Substitutions in a minibinder against an Alphaproteobacteria hydrolase

The target is a hydrolase from Alphaproteobacteria.

Target sequence: MLKALIFDMDGTLVHSDPVHLQAFVEVLGPEGVAVDEHVYRSTIIGRTNESIFATLLPDRTVDEHVAFADEKEAAFRRLALDLKPLDGLLDLLDWAKERGIKVALVTNAPRLNAEHMLDVLSLREHFPVQITIDQVARGKPDPLPYLAALERLGVRADEAVAFEDSPSGMKAAKAASLFSFGVLTGLTAQEMRDVGADATIEDFHAPVLWDELNRRAAG

Starting binder sequence: SAAERFFAEAKRIYRDSPELQEHLDLYEKATAGFPDARLLATFQAVAEVNEDLPDLARVAQRYFGQ

This is the structural model for those sequences.
């Protein structure tokens, strides 16, 4: 019986990737690193800042990577001002609330950025359980963030479903044994299936989503 | 059960890491009641993504393989 929904943030609740791309351009441009959509999709999407800067600035120290990450996240907060939730999200959250189904956020973003984004979307009160990168020893693709969410929610993996838009996030959800919808904000349906998505959706109106949720809520 | 023996062996292999003991406890709670075939698939996937738990695929095959 379905007891919880677990959401990634970037690319899943909101089309935030263009803002992230712009934040990386601001931080890495002065360092001589060109960031375009190809680099974003191949190297950045869904990864931790540690992984991203280790790849893009391999000659810098760990302390320098931390400083670049802090600067990038601050730039993101400055740039992320007028974003809207993905279509159908509010209906899904209302549906869950009506049924006592618990909701959690799981993100590789730091707490300040997760709180900022939820404030921008007016969703802060909808996500009382939030697992951010600074709360776990390892981020996605490690399943630990999703396992921490399951513990906080008091549910088993077979009592929850996850929503993810990225390869690292999907790998994390699958390694945590979660039935997972791939949200097609950046990758194709085939790309999401190739990394383990059990189903794919364009947004939260998708019939396949509601068929599966209603089946799991009934039984 | 096979699951109980799997987790006992995994915790013994990684006994010197309090962090990995915590991860294994979380996995055990999250997968409670899963059939052996699903546990096998899960811990094969974990071994692919977590380089700190390299033995889990082998141990899962031992206890959950046919």
């Amino acid at each position: 019986m379905l007891k919880a929904l677990i959401f990634d943030m970037d690319g899943t609740l909101v089309h935030s990737d263009p803002v992230h791309l712009q934040a990386f351009v601001e931080v890495l441009g002065p360092e001589g690193v060109a960031v375009d959509e190809h680099v974003y999709r191949s190297t950045i999407i869904g990864r931790t800042n540690e992984s991203i800067f280790a790849t893009l600035l391999p000659d810098r120290t760990v302390d320098e990577h931390v400083a670049f990450a802090d600067e990038k996240e601050a730039a993101f907060r400055r740039l992320a001002l007028d974003l809207k939730p993905l279509d159908g999200l509010l209906d899904l959250l209302d549906w869950a609330k009506e049924r006592g189904i618990k909701v959690a956020l799981v993100t590789n973003a730091p707490r300040l950025n997760a709180e900022h984004m939820l404030d921008v979307l007016s969703l802060r009160e909808h996500f009382p359980v939030q697992i951010t990168i600074d709360q776990v020893a390892r981020g996605k693709p490690d399943p630990l963030p999703y396992l921490a969410a399951l513990e906080r929610l008091g549910v088993r993996a077979d009592e929850a479903v996850a929503f993810e838009d990225s390869p690292s996030g999907m790998k994390a959800a699958k390694a945590a044994s979660l039935f997972s919808f791939g949200v097609l904000t950046g990758l194709t349906a085939q790309e999401m299936r190739d990394v383990g998505a059990d189903a794919t959706i364009e947004d939260f109106h998708a019939p396949v989503l509601w068929d599966e949720l209603n089946r799991r809520a009934a039984g | 059960s096979a699951a109980e023996r799997f987790f006992a062996e995994a915790k013994r292999i990684y006994r010197d890491s309090p962090e990995l003991q915590e991860h294994l406890d979380l996995y055990e709670k999250a997968t409670a009641g899963f059939p052996d075939a699903r546990l096998l698939a899960t811990f094969q996937a974990v071994a692919e993504v977590n380089e700190d738990l390299p033995d889990l695929a082998r141990v899962a095959q031992r206890y959950f393989g046919q």

All structures and binding outcomes described here are computational predictions, and none has been measured.

(1) Q61E replaces Gln61 in helix 4 of the binder, a residue with no consistent target contact. The Q61E form is predicted to grip the target more tightly than the starting design and becomes the running best. Glu61 also stays clear of the target. Elsewhere, binder Ala32 gains a backbone hydrogen bond to target Arg156, and binder Ala45 loses contact with target Ala175. Any effect appears indirect, and the contacts do not reveal its cause.

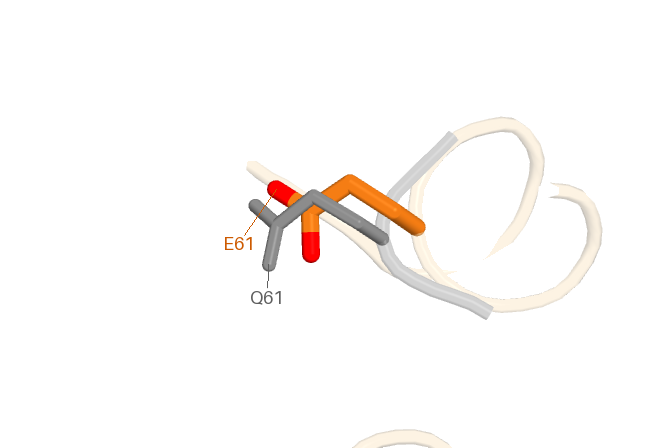
Q61E, with the old side chain in gray and the new one in orange; target residues, blue in the close-ups, are too distant to be drawn here. Each close-up shows one of several predicted models, with close polar atoms joined by dashes; a bond that most other predictions lack is treated as absent in the text.

(2) A32V alters the binder loop residue whose backbone hydrogen-bonds to target Arg156. One would expect this variant to bind much more weakly than the running best, and it is discarded. Val32 only grazes Arg156, and the hydrogen bond is gone. A β-branched side chain may keep the loop from placing its backbone where the arginine can reach it.

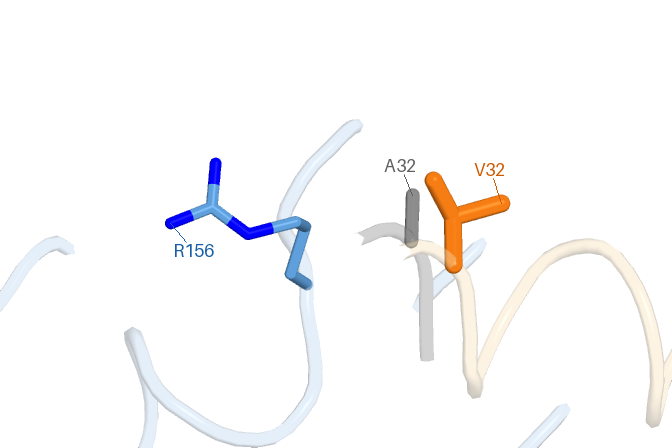
A32V, shown with target Arg156.

(3) F34L changes binder Phe34, a loop residue lying against target Ala157, Asp158 and Ser177. The substitution likely disfavors complex formation and is not kept. Leu34 makes no lasting target contact, although binder Ala45 returns to target Ala175. In this sequence background, the smaller side chain apparently fails to reach the surface that the ring covers.

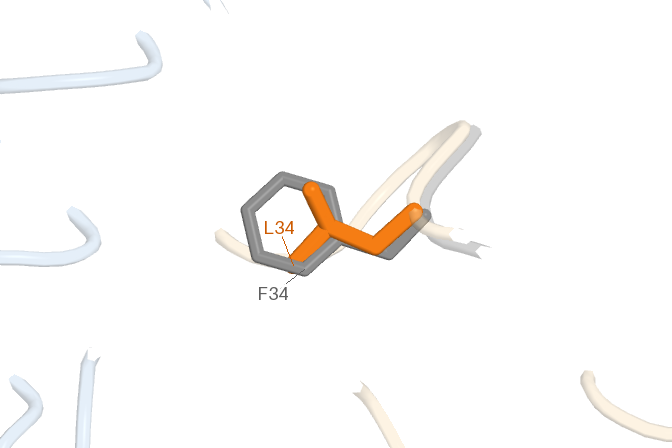
F34L, with the old binder superposed on the new pose and no target residue near enough to draw.

(4) T31G removes the side chain of binder Thr31, which sits in helix 2 and brushes target Ser177. With T31G, the binder is predicted to hold the target about as firmly, and the running best stands. Gly31 has no regular contact, and the binder moves on the target. Binder His23 meets target Ala137 and Arg138, binder Tyr27 trades target Leu147 for a hydrogen bond to Asp142, and binder Leu26 leaves target Leu147 and Glu151. These gains and losses may roughly cancel.

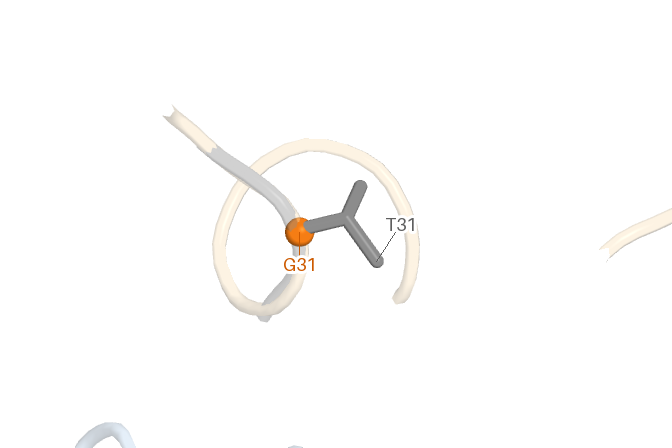
T31G, with the old binder superposed on the new pose and no target residue within drawing range.

(5) H23Y replaces binder His23 in helix 2, which hydrogen-bonds to target Arg138 and rests on Leu144. The computed call is far better, and H23Y joins Q61E in the running best. Tyr23 hydrogen-bonds to target Asp142 and lies against both Asp142 and Leu144. Binder Arg38 adds a hydrogen bond to target Ser177, while binder Ala45 and Val49 settle onto target Ala175 and Pro141. Tyrosine plausibly suits this site because its hydroxyl can reach the aspartate while its ring covers the nonpolar leucine.

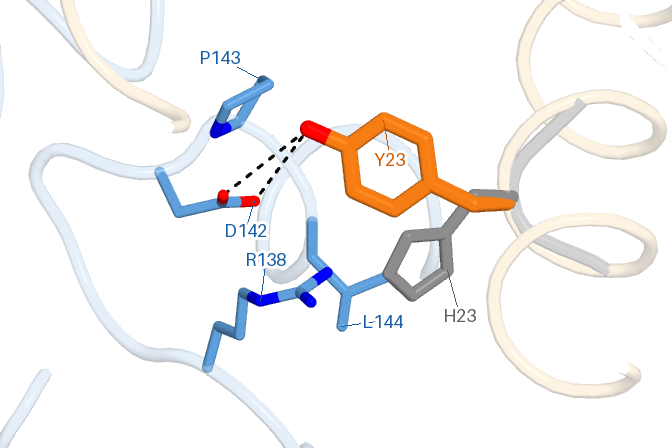
H23Y, shown with target Arg138, Asp142, Pro143 and Leu144.

(6) A45L enlarges binder Ala45, which contacts target Ala175 from helix 3. The A45L form is modelled to grip the target about as tightly as the running best and is not adopted. Leu45 keeps the Ala175 contact and extends to target Lys174. The site seems to have room for a larger nonpolar group without rewarding it.

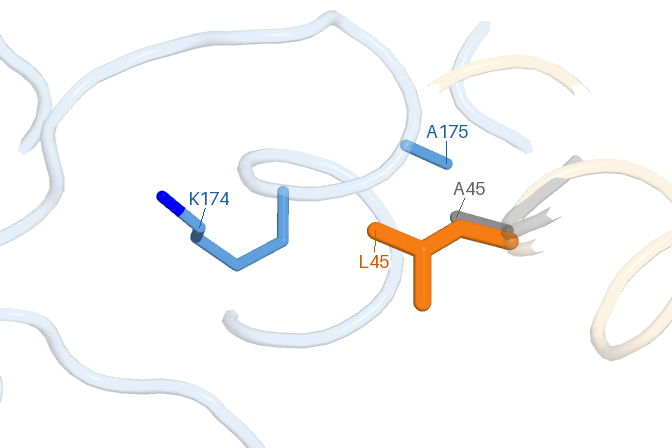
A45L, shown with target Lys174 and Ala175.

(7) Y23R+R38Q+V46L spans binder helices 2 and 3. Binder Tyr23 engages target Asp142 and Leu144, binder Arg38 hydrogen-bonds to target Ser177, including its backbone, and binder Val46 lightly contacts target Pro143 and Ala175. One would expect this variant to bind far more weakly than the running best, and it is rejected. Arg23 lies against the similarly charged target Arg138, Gln38 touches Ser177 without a hydrogen bond, and Leu46 rests on Pro143. Binder Leu26 moves from target Leu147 and Glu151 to Leu144, and the hydrogen bond of binder Tyr27 switches from target Ala175 to Asp142. Charge repulsion is a plausible cause, but this variant cannot separate the substitutions.

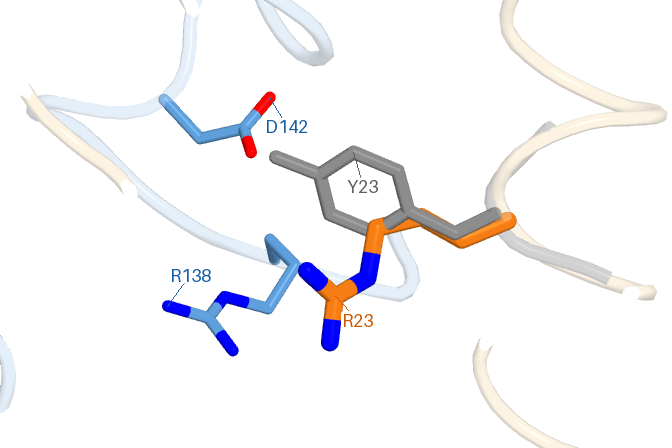
Y23R, shown with target Arg138 and Asp142, with the old binder superposed on the new pose.

(8) Y23R alone replaces the binder tyrosine that hydrogen-bonds to target Asp142 and covers Leu144. It likely disfavors complex formation strongly, so Tyr23 stays. Arg23 again sits beside target Arg138, and the binder is displaced. Binder Leu26 loses target Leu147 and Glu151, while binder Tyr27 slides from target Leu147 to Asp142 and Leu144. This substitution is thus enough for a large predicted loss, probably because it removes the tyrosine's contacts and brings positive charges together.

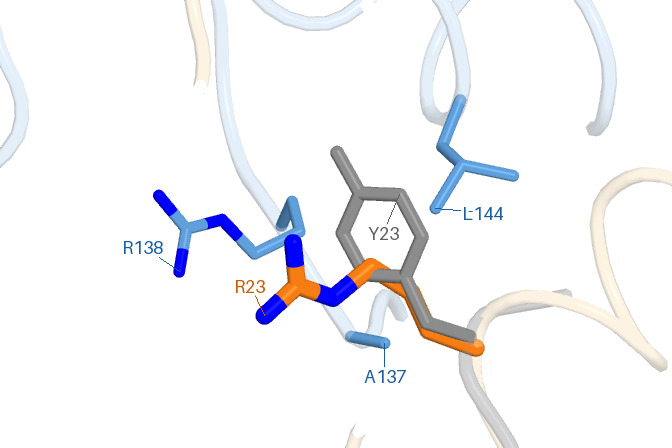
Y23R, shown with target Ala137, Arg138 and Leu144, with the old binder superposed on the new pose.

(9) N50Y replaces binder Asn50, a loop residue hydrogen-bonded to target Asp142. With N50Y, the binder is predicted to hold the target less firmly, and the substitution is dropped. Tyr50 hydrogen-bonds to target Arg138 and Asp142 and leans on the latter, but binder Ala45 and Val49 lose target Ala175 and Pro141. The bulky ring may gain its local contacts at the cost of seating helix 3.

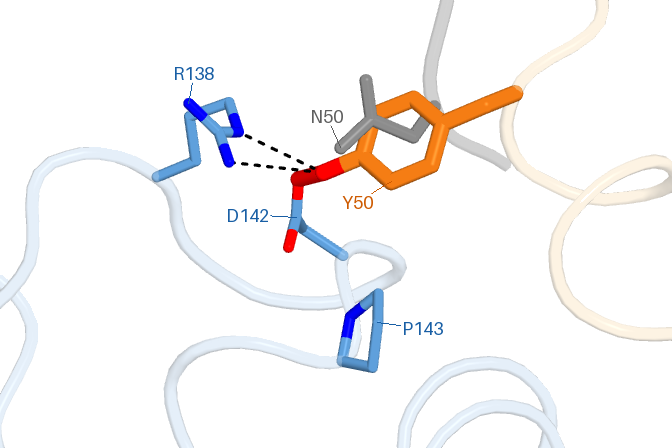
N50Y, shown with target Arg138, Asp142 and Pro143.

(10) A30W+A32F+V46L enlarges three binder residues. Ala30 in helix 2 shares a backbone-to-backbone hydrogen bond with target Ala157, the Ala32 backbone bonds to target Arg156, and Val46 skims target Pro143 and Ala175. The computed call is far worse, and the running best is unchanged. The variant cannot be placed reliably on the target, so its contacts are unknown. Large rings at positions 30 and 32 could block the close approach that backbone hydrogen bonds require, though no single substitution can be blamed.

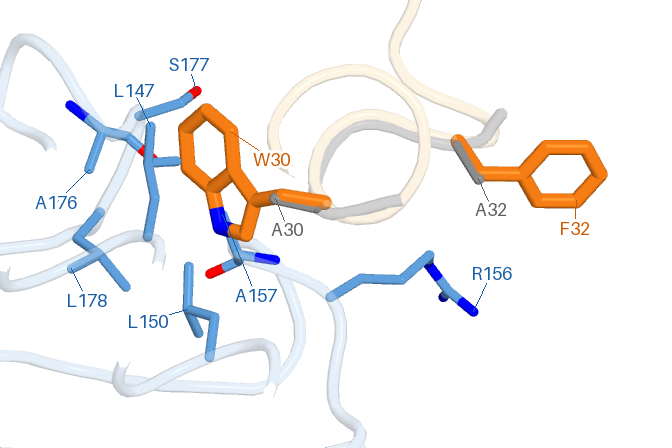
A30W+A32F, with the variant superposed on the earlier design's pose, among target residues including Leu147, Leu150, Arg156 and Ala157.

(11) L20K puts a charge in place of binder Leu20, a helix 2 residue in marginal contact with target Arg138. The L20K form is predicted to grip the target about as tightly and is not carried forward. Lys20 has no persistent target contact, which suggests that this peripheral position contributes little.

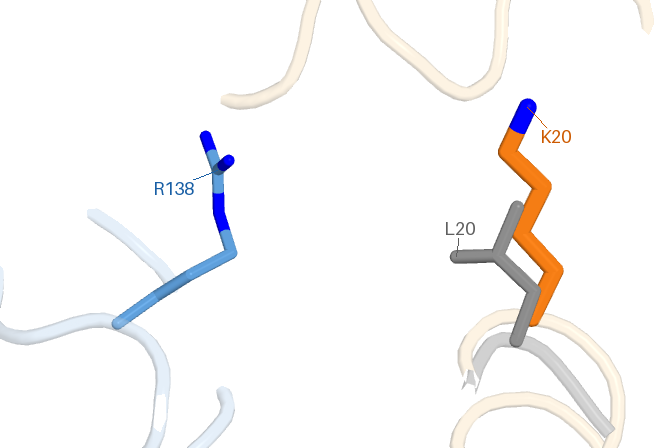
L20K, shown with target Arg138.

(12) Y27L+F34L+R38Q alters binder helix 2, the following loop and helix 3. Binder Tyr27 lies on target Pro143 and Leu147 and hydrogen-bonds to the Ala175 backbone. Binder Phe34 covers target Ala157 and Asp158, and binder Arg38 hydrogen-bonds to target Ser177. One would expect this variant to bind more tightly, and all three substitutions enter the running best. Leu27 keeps the contact with Leu147, Leu34 rests on Asp158, and Gln38 hydrogen-bonds to Ser177. Binder Val49 and Asn50 gain packing against target Asp142 and Arg138, respectively. The smaller side chains may let the binder settle more closely, but the credit belongs to the set.

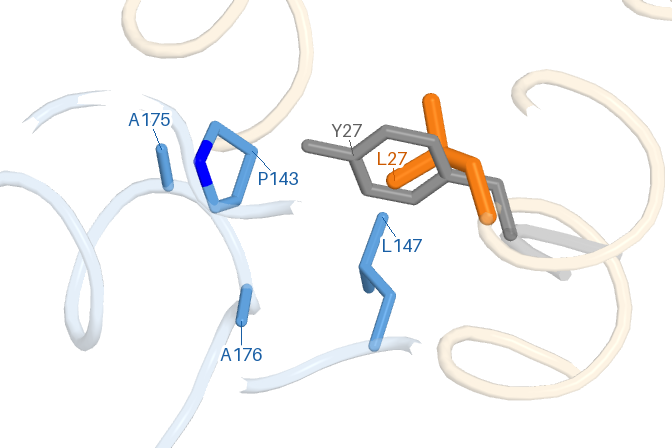
Y27L, shown with target Pro143, Leu147, Ala175 and Ala176.

(13) T31Y+N50D+D52W changes binder Thr31, which just reaches target Ser177, and two binder loop residues. Asn50 hydrogen-bonds to target Arg138 and Asp142, and Asp52 forms a salt bridge with Arg138; both also lie against that arginine. The combination likely disfavors complex formation by a wide margin and is discarded. No dependable bound arrangement emerges. Asp50 might repel target Asp142, Trp52 cannot form the salt bridge, and Tyr31 adds bulk, but their separate effects are unresolved.

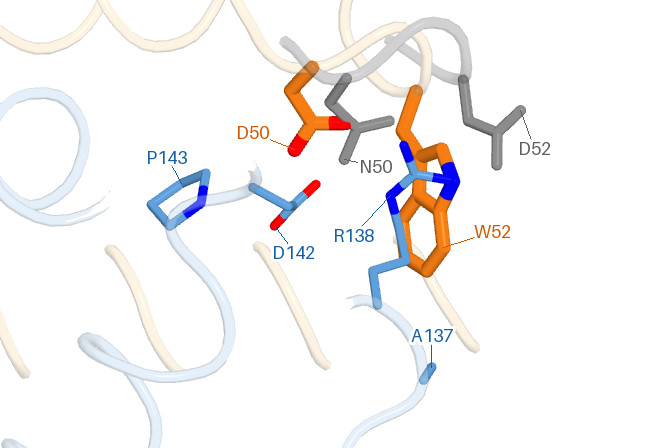
N50D+D52W, shown with target Ala137, Arg138, Asp142 and Pro143.

(14) K29R exchanges binder Lys29 in helix 2, the salt-bridge partner of target Glu151. With K29R, the binder is expected to hold the target about as firmly, and Lys29 is retained. Arg29 forms the same bridge, suggesting that either positive side chain serves here.

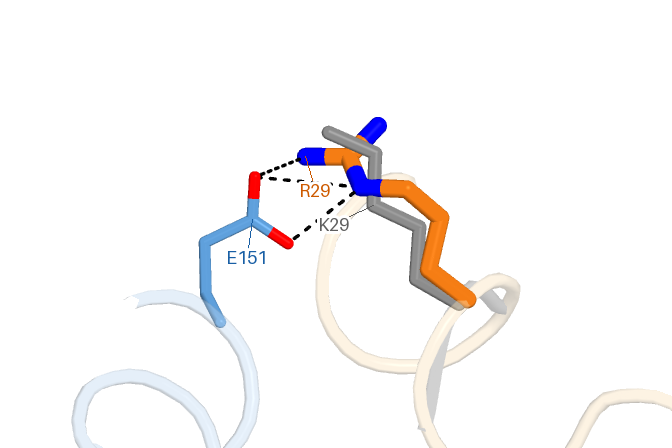
K29R, shown with target Glu151.

(15) L34F restores phenylalanine in place of binder Leu34, which contacts target Asp158. The computed call is worse, so Leu34 remains. Phe34 covers target Ala157 and Asp158, while packing against target Arg138 passes from binder Asn50 to binder Tyr23. Leucine is therefore favored here, although phenylalanine is favored in variant 3. The preference probably depends on the intervening changes at binder positions 23, 27 and 38; the local contacts alone do not explain it.

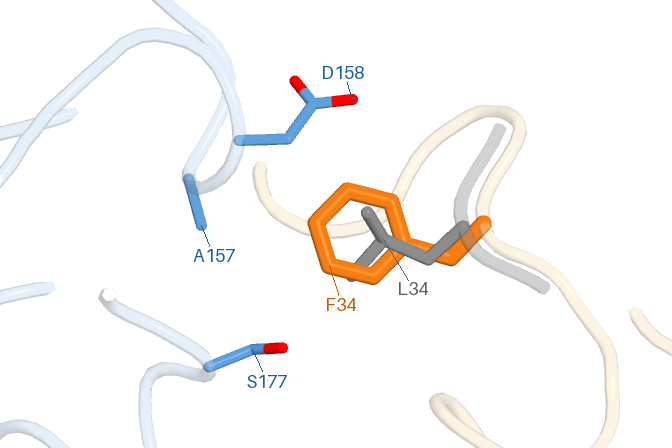
L34F, shown with target Ala157, Asp158 and Ser177.

(16) D55P replaces binder Asp55, a helix 4 residue without a stable target contact. The D55P form is predicted to grip the target less tightly and is not kept. Pro55 likewise stays off the target, yet binder Thr42, Val49 and Asn50 lose their packing against target Ser177, Asp142 and Arg138, respectively. Proline restricts the backbone and lacks an amide hydrogen, so it may disturb helix 4 and, through it, the binding face.

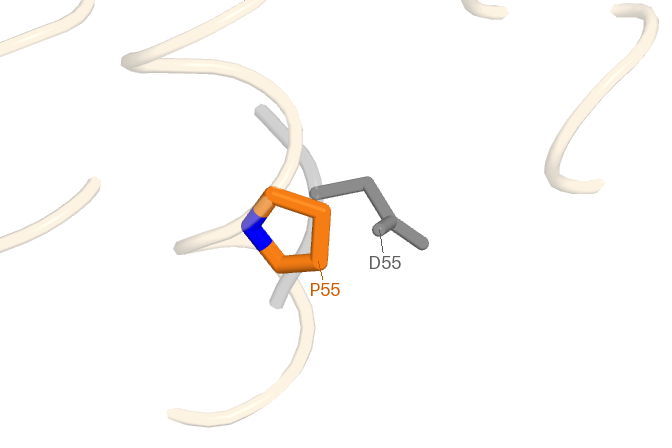
D55P, with no target residue close enough to be shown.

The best design overall is variant 12, which carries H23Y+Y27L+F34L+R38Q+Q61E. It is predicted to bind far better than the starting design, and its interface is modelled with confidence.

Final binder sequence: SAAERFFAEAKRIYRDSPELQEYLDLLEKATAGLPDAQLLATFQAVAEVNEDLPDLARVAERYFGQ

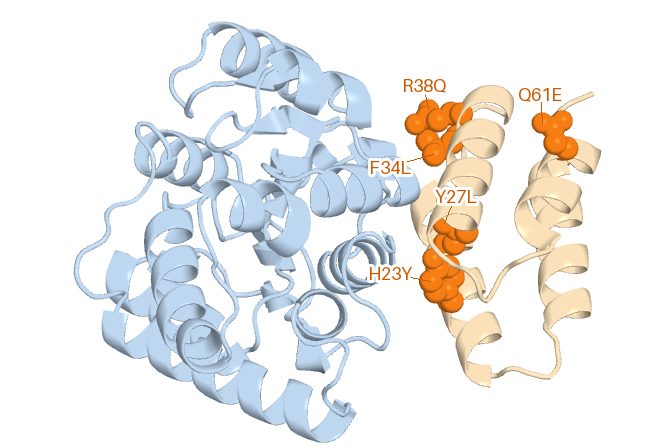
The final complex, with the target in pale blue, the binder in pale orange and side chains that differ from the start as orange spheres.

The predictions favor an interface built on binder helices 2 and 3 and the loops that follow them. In helix 2, they favor tyrosine at position 23, spanning target Asp142 and Leu144. Leucines at 26 and 27 supply nonpolar cover for target Leu147, and lysine or arginine at 29 pairs with target Glu151. Small residues at 30 and 32 appear to let the binder backbone bond to target Ala157 and Arg156, with direct evidence only for 32. Position 34 takes a hydrophobic side chain matched to its neighbors, leucine in the company of binder Tyr23, Leu27 and Gln38.

In helix 3, the favored design offers the polar Gln38 and Thr42 to target Ser177, and the compact, nonpolar Ala45, Val46 and Val49 to the target surface formed by Ala175, Pro141 and Asp142. Binder Asn50 bridges target Arg138 and Asp142, and binder Asp52 complements the arginine's charge. Away from the interface, glutamate is preferred to glutamine at binder position 61, for unclear reasons.

The predictions argue against arginine at binder position 23, valine at 32, tyrosine at 50 and proline at 55. They also disfavor the combinations that put large rings at 30 and 32 or replace both Asn50 and Asp52. Added bulk that reaches more of the target brings no predicted gain at 45 or 50, so the favored side chains seem to be those that match the local chemistry while leaving the rest of the interface seated.